# Reviewing a nanobody against a VOC domain protein

A phenylalanine on a helix is the most distinctive residue of the site examined here, which also takes in several strands and loops. The target is a VOC domain-containing protein from Hyphomicrobiales, possibly one domain of it, and the binder is a nanobody of 118 residues.

Target sequence: MTLGNHKDAYLTFVQVKERYEGLTYHRCGVGLNHLAFRVEGRDAVDALRAFCLESGIALLYDDRHPFANGGDSHYALYVEDPDRIKVEFVAA

Starting nanobody: QVQLQESGGGLVQAGGSLRLSCAASGSLPGILMSGWYRQAPGKEREFVAAIYIGGGLRYADSVKGRFTISRDNAKNTVYLQMNSLKPEDTAVYYCAVLQFGPIITLYWGQGTQVTVSS

The two are predicted to dock like this:
């Protein structure tokens, strides 16, 4: 499975091979910390937060939402995907 | 502008089956997540099922084992197979798609009525 803008970059998602199913990922270890995506404005962040809550998607730092990091100009939502990868949606 | 349209709803007797489809009216590359949600009269909309870009599936406990979500990547269409339907499954069913484009965009369909008679 591939996610990308089809110009310069893309992300590939693959099913873990059976012989590697015992390995664990943690975002505070060596490796990927998180992914960040821009959304269209603060209203889109709010709609995504509502959508994530409705969908049972785990929210991160929600006690500090929408300014959990980056100061008062960084309007963002942070969630965990099903594989515990941190994902950020930031208002453009 | 992309629009989502659900189809396949209708009236069915308890124990019956329906298959819902959710199709986009335009190009919709880069789908991160597709899902089905439902809203019964007088209730808040609730999650039913989702399929993620990596192939992960998730179901609400109330439908697990009876409903199956699937996707036809060639047609950018998501399906919900609903078996062993119960009167409590009566609701308007909505599809939603979270798309990775130039920015991340959330789309909702218009809804299709499912009515399960006892």
């Amino acid at each position: 499975m591939t996610l990308g803008n089809h110009k310069d970059a893309y992300l590939t998602f693959v099913q873990v091979k059976e012989r590697y199913e015992g390995l664990t990922y943690h975002r505070c270890g060596v490796g990927l910390n998180h992914l960040a995506f821009r959304v269209e404005g603060r209203d889109a962040v709010d709609a995504l937060r509502a959508f994530c809550l409705e969908s049972g998607i785990a929210l991160l730092y929600d006690d500090r939402h929408p300014f959990a990091n980056g100061g008062d100009s960084h309007y963002a939502l942070y969630v965990e995907d099903p594989d515990r990868i941190k994902v950020e949606f930031v208002a453009a | 502008q992309v629009q989502l349209q659900e189809s396949g709803g209708g009236l069915v007797q308890a124990g019956g089956s329906l298959r819902l489809s959710c199709a986009a009216s335009g190009s919709l590359p880069g789908i991160l997540m597709s899902g089905w949600y439902r809203q019964a009269p007088g209730k808040e909309r609730e999650f039913v099922a989702a399929i993620y870009i990596g192939g992960g599936l998730r179901y609400a406990d109330s439908v697990k084992g009876r409903f199956t979500i699937s996707r036809d990547n060639a047609k950018n269409t998501v399906y919900l197979q609903m078996n062993s339907l119960k009167p409590e499954d009566t609701a308007v069913y909505y599809c939603a798609v979270l798309q990775f484009g130039p920015i991340i965009t959330l789309y909702w369909g218009q809804g299709t009525q499912v009515t399960v008679s006892s």

The structures and binding effects are all model predictions, and experiments might show something different. Residues are numbered sequentially along each chain, with no antibody numbering scheme. Every swap is in the binder, and each step is compared with the current lead, the best design so far.

## 1. Y52K

This swap replaces an aromatic CDR2 residue with a flexible, positive one. The starting design has no reliably placed binding pose, so Tyr52 has no known partners. The change is predicted to be deleterious. The pose remains uncertain, leaving no contacts to explain the loss, and the starting design stays the current lead.

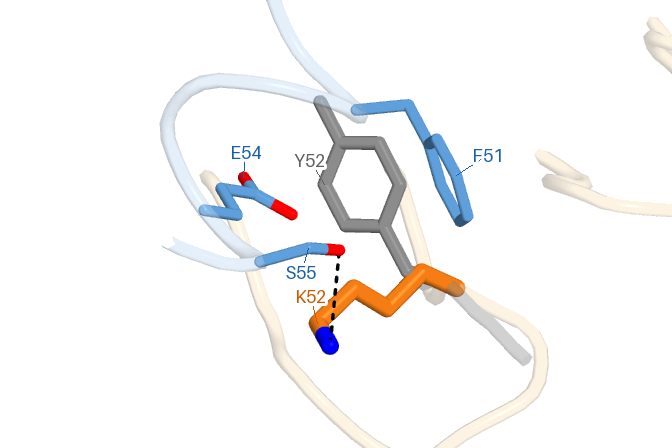
Y52K near target Phe51, Glu54 and Ser55, with the old binder laid onto the new pose, the old side chain gray, the new one orange and target residues blue. Each close-up shows one of several predicted models, with close polar atoms joined by dashes; the description keeps to bonds found in a majority of the models.

## 2. L98V + F100M + I103L

Three hydrophobic CDR3 residues, none with defined contacts, are exchanged for other hydrophobic ones. Predicted affinity is about the same. The model still cannot place the binder with confidence, and the swaps are dropped.

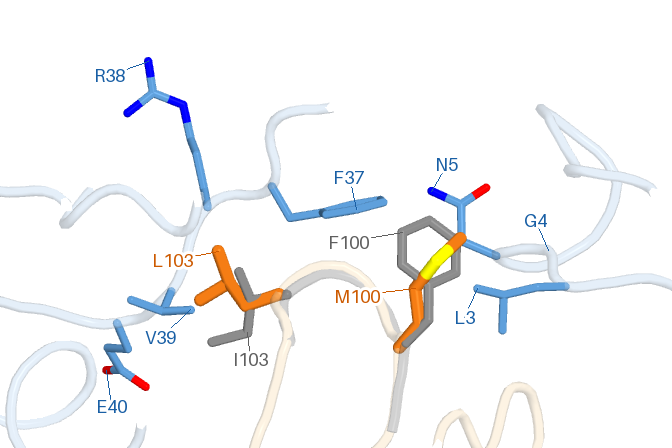
F100M and I103L near target Leu3, Gly4, Phe37, Arg38, Val39 and Glu40.

## 3. I104T

Ile104 in CDR3, also without defined contacts, becomes a smaller residue that is still β-branched but carries a hydroxyl. The modelled interaction gets much stronger, and this design becomes the current lead.

The binder now has a credible pose, in which Thr104 makes a backbone-to-backbone hydrogen bond with target Arg38. Threonine may suit an extended chain beside this target strand while needing less burial than isoleucine. The bond does not use the side chain, however, so that explanation is tentative.

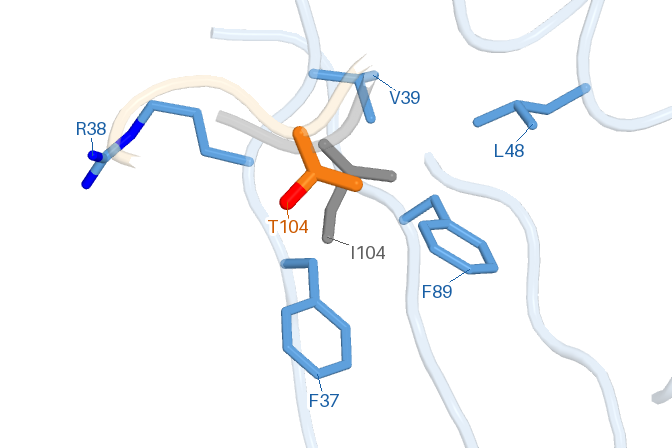
I104T with target Phe37, Arg38, Val39, Leu48 and Phe89.

## 4. R58S + L106F

Binder Arg58, in CDR2, only grazes target Ser55 and Gly56, while Leu106, in CDR3, rests against the target's helical Leu48 and Phe51. One is shortened and the other made aromatic. Predicted affinity falls sharply, so the current lead stands. The pose becomes uncertain again. A ring at 106 might crowd the helix, but either swap could be responsible.

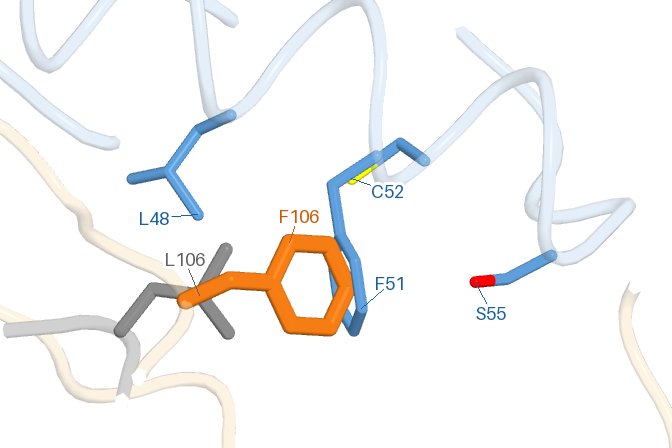
L106F near target Leu48, Phe51, Cys52 and Ser55, with the variant laid onto the earlier design's pose.

## 5. L106I

Binder Leu106, against target Leu48 and Phe51, is replaced by its isomer. This is predicted to be strongly deleterious and is not kept. Ile106 reaches the same two residues, although binder Met33 loses target Ile57. The contacts explain little of so large a drop. Branching closer to the backbone may shift how the binder sits on the helix.

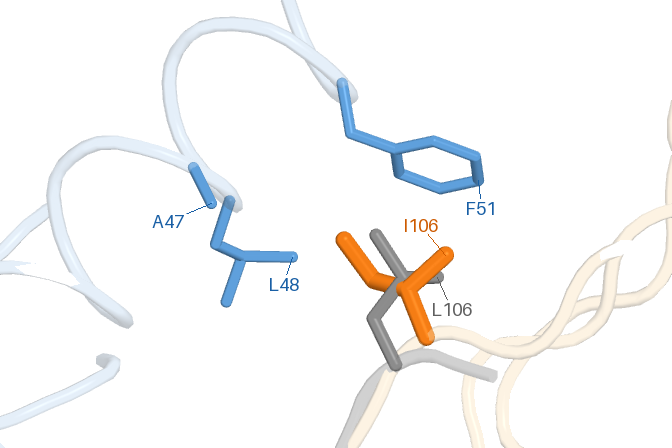
L106I with target Ala47, Leu48 and Phe51.

## 6. R58E

The charge of binder Arg58, which lightly brushes target Ser55 and Gly56, is reversed. The modelled interaction gets much weaker, and the current lead keeps arginine. The variant has no dependable pose. Since the old contacts are so slight, a plausible cause is repulsion between the new carboxylate and acidic residues of the site, such as target Glu54, Asp81 and Asp83.

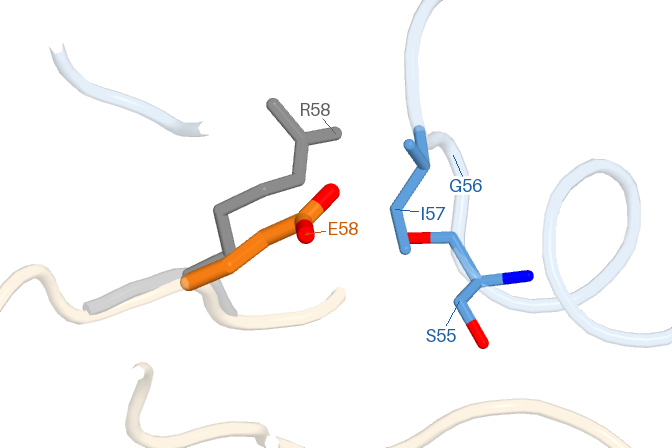
R58E near target Ser55, Gly56 and Ile57, with the variant laid onto the earlier design's pose.

## 7. F100P + I103K

In CDR3, Phe100 lies against target Leu3, Gly4 and Phe37, and Ile103 against target Arg38, Val39 and Glu40. Changing them to proline and lysine is predicted to diminish binding, so neither is kept.

Pro100 retains only Leu3, and Lys103 trades Arg38 for target Ala92. Binder Met33 also loses target Ile57, and Leu106 loses target Leu48. Reduced hydrophobic coverage or a distorted CDR3 could account for this, but the two swaps cannot be separated.

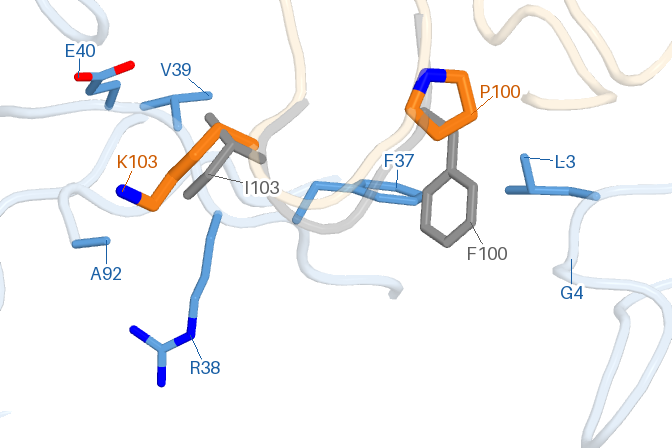
F100P and I103K with target Leu3, Gly4, Phe37, Arg38, Val39, Glu40 and Ala92.

## 8. G54A + G56S + L98I

Two CDR2 glycines gain small side chains, and a CDR3 leucine becomes isoleucine. Beforehand, binder Gly54 skims target Phe13, binder Gly56 skims target Pro82, and Leu98 contacts target Leu48 and Phe89. Predicted affinity rises, and all three swaps enter the current lead.

Ala54 now sits against Phe13, Ser56 meets Pro82 and hydrogen-bonds to target Asp83, and Ile98 adds target Phe51. Elsewhere, binder Pro29 gains target Gly4 and binder Arg58 gains Pro82, while Met33 loses target Ile57. The new side chains probably fill small gaps and may steady CDR2, though no single swap can be credited.

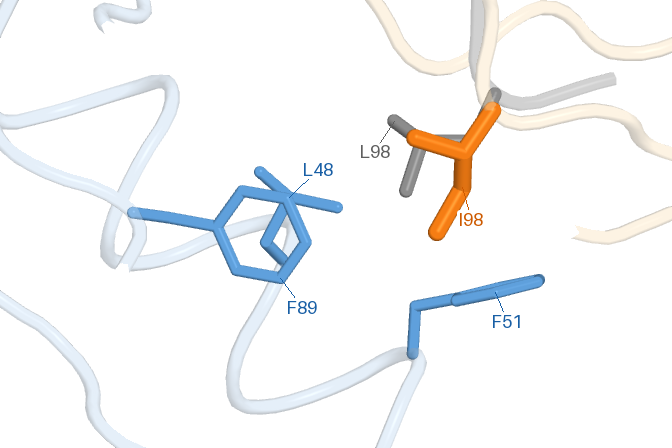
L98I with target Leu48, Phe51 and Phe89.

## 9. I53R + A54G + S56G

Binder Ile53, in CDR2, touches target Met1, Leu3 and Phe13. It becomes arginine, while Ala54 (on target Phe13) and Ser56 (on target Pro82 and Asp83) revert to glycine. Predicted affinity is far lower, and the current lead is unchanged.

Arg53 keeps Leu3 and Phe13 and forms a salt bridge with target Asp81, but neither glycine holds a lasting contact. Among other shifts, binder Tyr52 loses target Ile57 and binder Arg58 loses Pro82. The salt bridge apparently cannot offset a looser loop, the cost of placing a charge among hydrophobic residues, or both.

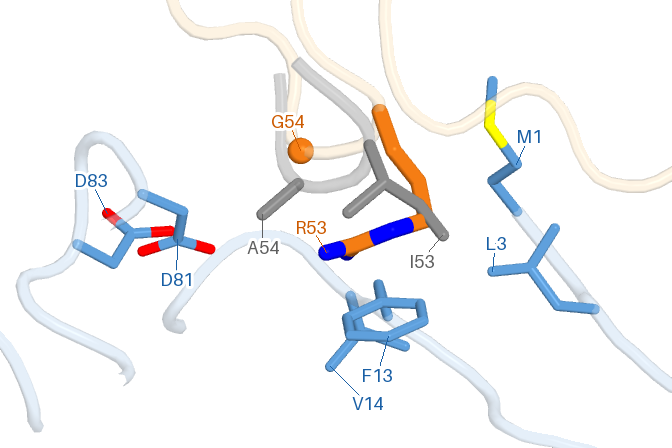
I53R and A54G with target Met1, Leu3, Phe13, Val14, Asp81 and Asp83.

## 10. P29T + M33L + L106Y

In CDR1, Pro29 touches target Gly4 and Met33 touches target Phe51. Both are swapped along with Leu106, the partner of target Leu48 and Phe51. The combination is predicted to be strongly deleterious and is discarded.

Thr29 moves to target His6, Leu33 adds target Ile57, and Tyr106 adds target Ala47, so broader contact does not guarantee a better prediction. Given step 5, a poor fit at 106 is a reasonable suspect, though it is not isolated here.

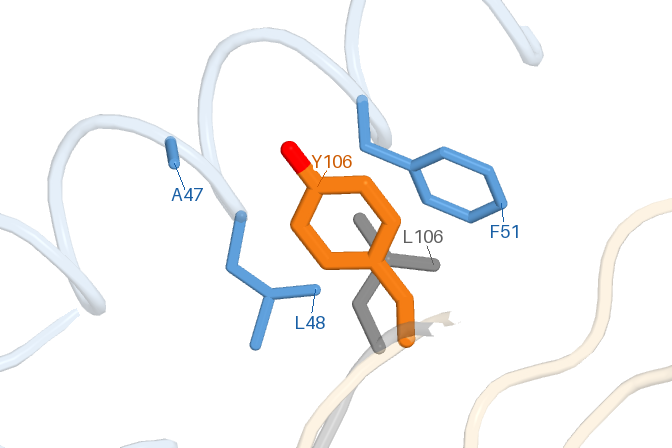
L106Y with target Ala47, Leu48 and Phe51.

## 11. M33I + I53F + F100L

Three binder residues change shape while staying hydrophobic. Met33 touches target Phe51, Ile53 touches target Met1, Leu3 and Phe13, and Phe100 touches target Leu3, Gly4 and Phe37. The modelled interaction gets weaker, so the current lead stays.

Ile33 loses Phe51 and only brushes target Ile57. Phe53 keeps Phe13 and turns toward target Asp81, Ile85 and Val87, while Leu100 gives up Gly4. Lost coverage of Phe51 may matter, but the cause is unresolved.

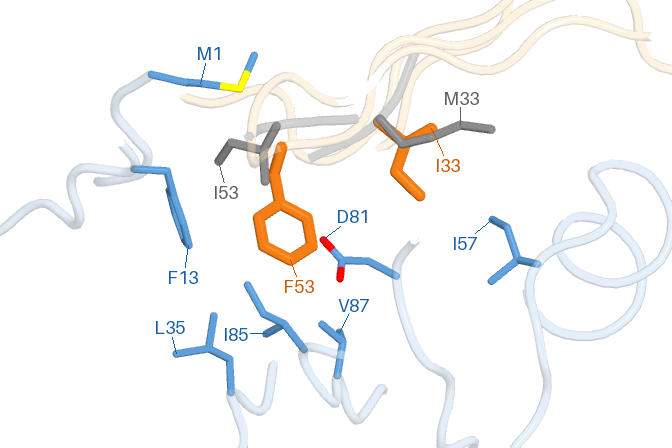
I53F and M33I with target Met1, Phe13, Ile57, Asp81, Ile85 and Val87.

## 12. G30N

Gly30, in CDR1, makes only glancing contact with target Thr2 and Leu3. Asparagine here is predicted to be neutral and is not adopted. It rests on Leu3 and hydrogen-bonds to the backbone of target Gly4, but binder Pro29 loses Gly4 and Ile98 loses target Phe89. The gains and losses may simply cancel.

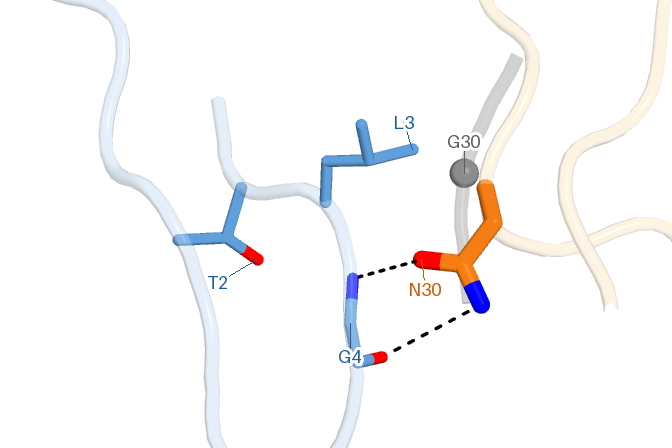
G30N with target Thr2, Leu3 and Gly4.

## 13. Y52F

This swap removes the hydroxyl from binder Tyr52, which lies against target Ile57 and Pro82. Predicted affinity hardly moves, and tyrosine stays. Phe52 keeps both partners, suggesting that the ring does most of the work in this pose.

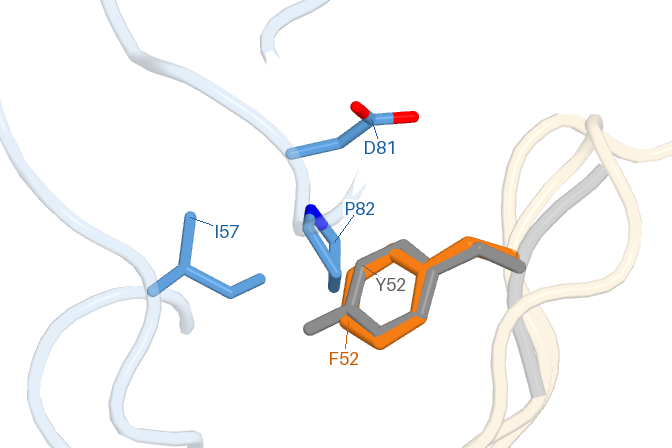
Y52F with target Ile57, Asp81 and Pro82.

## 14. F100I

Binder Phe100, against target Leu3, Gly4 and Phe37, becomes a smaller aliphatic residue. The modelled interaction is essentially unchanged, and the current lead remains. Ile100 reaches all three partners, so this patch seems to accept hydrophobic bulk without requiring a ring.

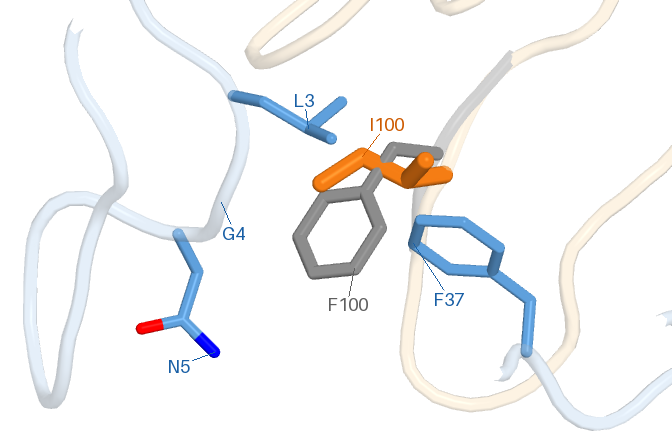
F100I with target Leu3, Gly4, Asn5 and Phe37.

## 15. I53V + R58I

Binder Ile53, touching target Met1, Leu3 and Phe13, is trimmed, and Arg58, touching target Pro82, loses its charge. The pair is predicted to be neutral and is not carried forward. Val53 keeps only Phe13, while Ile58 still meets Pro82. Unless the effects cancel, the Met1 and Leu3 contacts at 53 contribute little, and 58 does not need a positive charge.

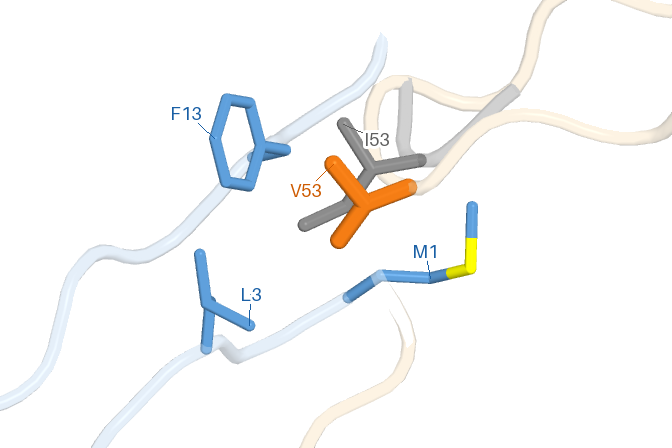
I53V with target Met1, Leu3 and Phe13.

## 16. L106D

Aspartate replaces binder Leu106 beside target Leu48 and Phe51. Predicted affinity falls steeply, and leucine is retained. The model can no longer settle on a pose. A carboxylate is costly to strip of water, and these two nonpolar side chains probably offer nothing in return.

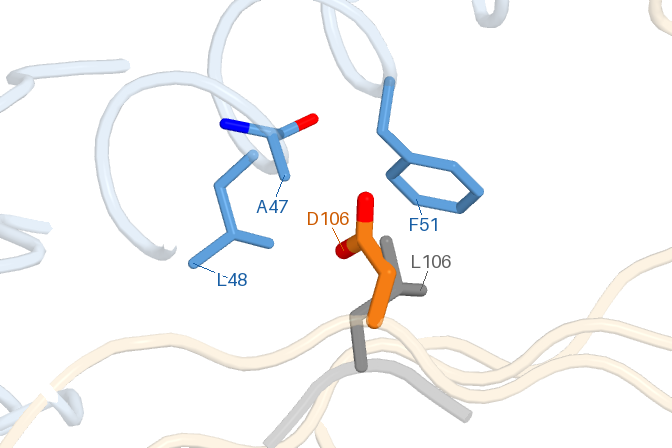
L106D near target Ala47, Leu48 and Phe51, with the variant laid onto the earlier design's pose.

## 17. M33Q + A54G

Binder Met33, on target Phe51, becomes polar, and binder Ala54, on target Phe13, loses its methyl group. Together they are predicted to diminish binding, and both are rejected. Gln33 still reaches Phe51, while Gly54 only skims target Met1, Phe13 and Asp83. Either swap could weaken hydrophobic packing, and glycine may also loosen CDR2.

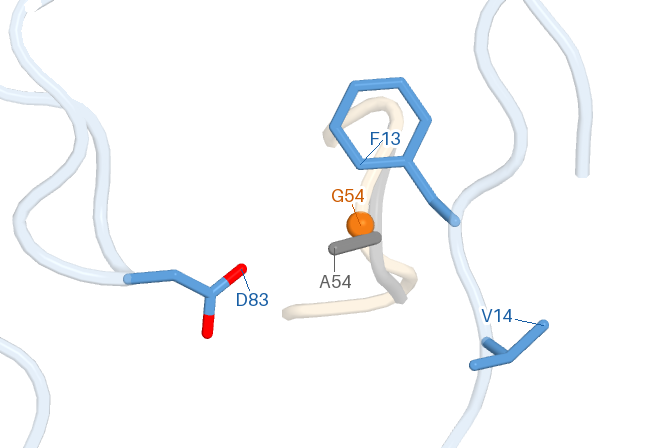
A54G with target Phe13, Val14 and Asp83.

## 18. I53W + F100I

Binder Ile53, against target Met1, Leu3 and Phe13, grows to tryptophan. Phe100, against target Leu3, Gly4 and Phe37, becomes isoleucine. The pair is predicted to boost binding and joins the current lead.

Trp53 leaves the old partners for target Ile57, Val79, Glu80, Asp81, Ile85 and Val87, and hydrogen-bonds to the Ile85 backbone. Ile100 keeps Leu3 and Phe37. Binder Met33 regains Ile57, Tyr52 bonds to the backbone of target Ser55, and the Ala54 backbone bonds to Asp81.

Since F100I alone is neutral in step 14, tryptophan probably supplies the gain. Its indole can both fill a largely hydrophobic pocket and donate a hydrogen bond, which the phenylalanine side chain of step 11 cannot.

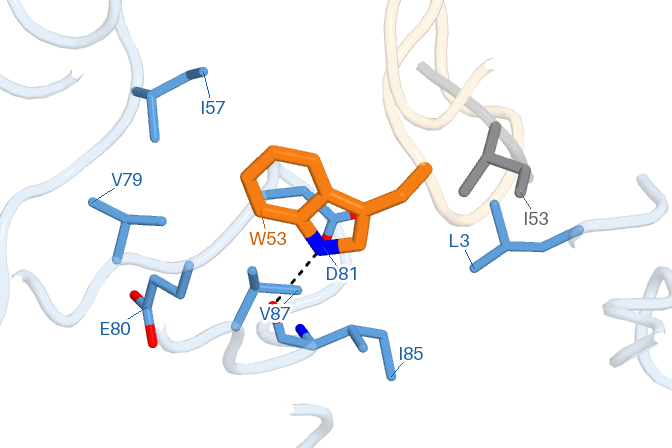
I53W with target Leu3, Ile57, Val79, Glu80, Asp81, Ile85 and Val87.

## 19. P29Q + G30N

Two CDR1 residues receive amide side chains. Pro29 brushes target Gly4, Asn5 and His6, and Gly30 shares a backbone hydrogen bond with Gly4. Predicted affinity stays about level, so the current lead holds. Gln29 has no persistent partner, while Asn30 bonds to His6 and the Gly4 backbone. As in step 12, such bonds may do little more than replace bonds to water.

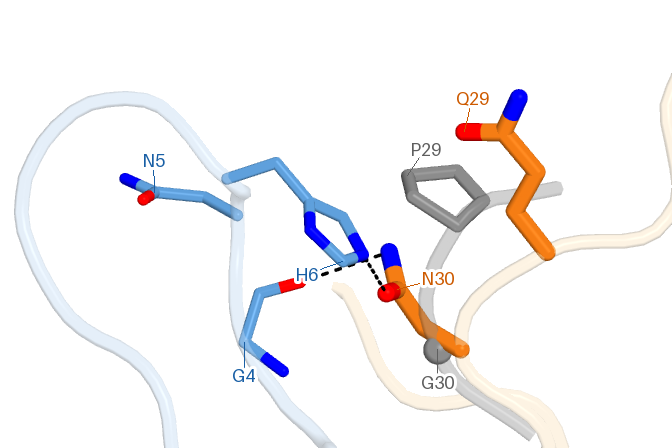
P29Q and G30N with target Gly4, Asn5 and His6.

## The resulting design

The best design is that of step 18, carrying I53W + G54A + G56S + L98I + F100I + I104T. Its modelled interface is confident, and its predicted affinity is far higher than at the start.

Final nanobody: QVQLQESGGGLVQAGGSLRLSCAASGSLPGILMSGWYRQAPGKEREFVAAIYWAGSLRYADSVKGRFTISRDNAKNTVYLQMNSLKPEDTAVYYCAVIQIGPITTLYWGQGTQVTVSS

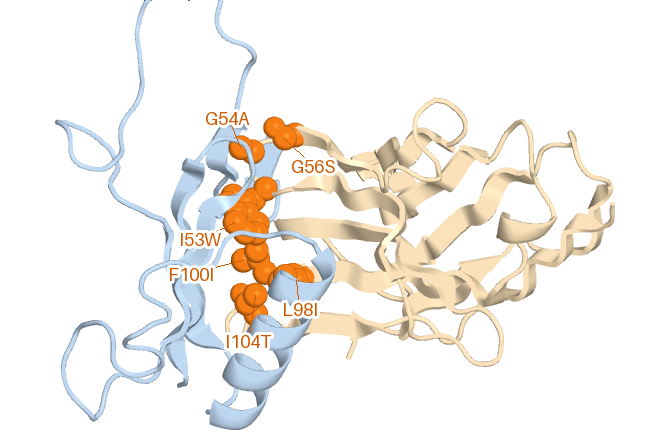
The whole final complex, with the target pale blue, the binder pale orange and side chains that differ from the start as orange spheres.

## What this target wants

The predictions favor a hydrophobic cover for the target's helix. Target Phe51 is surrounded by binder Met33, Tyr37, Ala96, Ile98, Leu106 and Trp108, with Ile98 and Leu106 also covering target Leu48. Leucine looks best at 106, where isoleucine and aspartate each carry a large predicted penalty and aromatic residues appear only in much weaker combinations. Methionine is the safer choice at 33. Binder Arg45 forms a modelled salt bridge with target Glu54, though its value is untested.

Along target Phe37 to Glu40, the models favor threonine at binder position 104, paired backbone to backbone with target Arg38. They accept phenylalanine or isoleucine at 100, with isoleucine beside the strand at 103. Proline and lysine at these two positions are disfavored as a pair.

In CDR2, the predictions favor a ring at 52 and tryptophan at 53, reaching target Ile57, Val79, Ile85 and Val87. Alanine at 54 and serine at 56 are preferred to glycines, although that evidence comes from combined swaps. Glutamate at 58 is best avoided, while the polar swaps tried at binder positions 29 and 30 bring no predicted gain.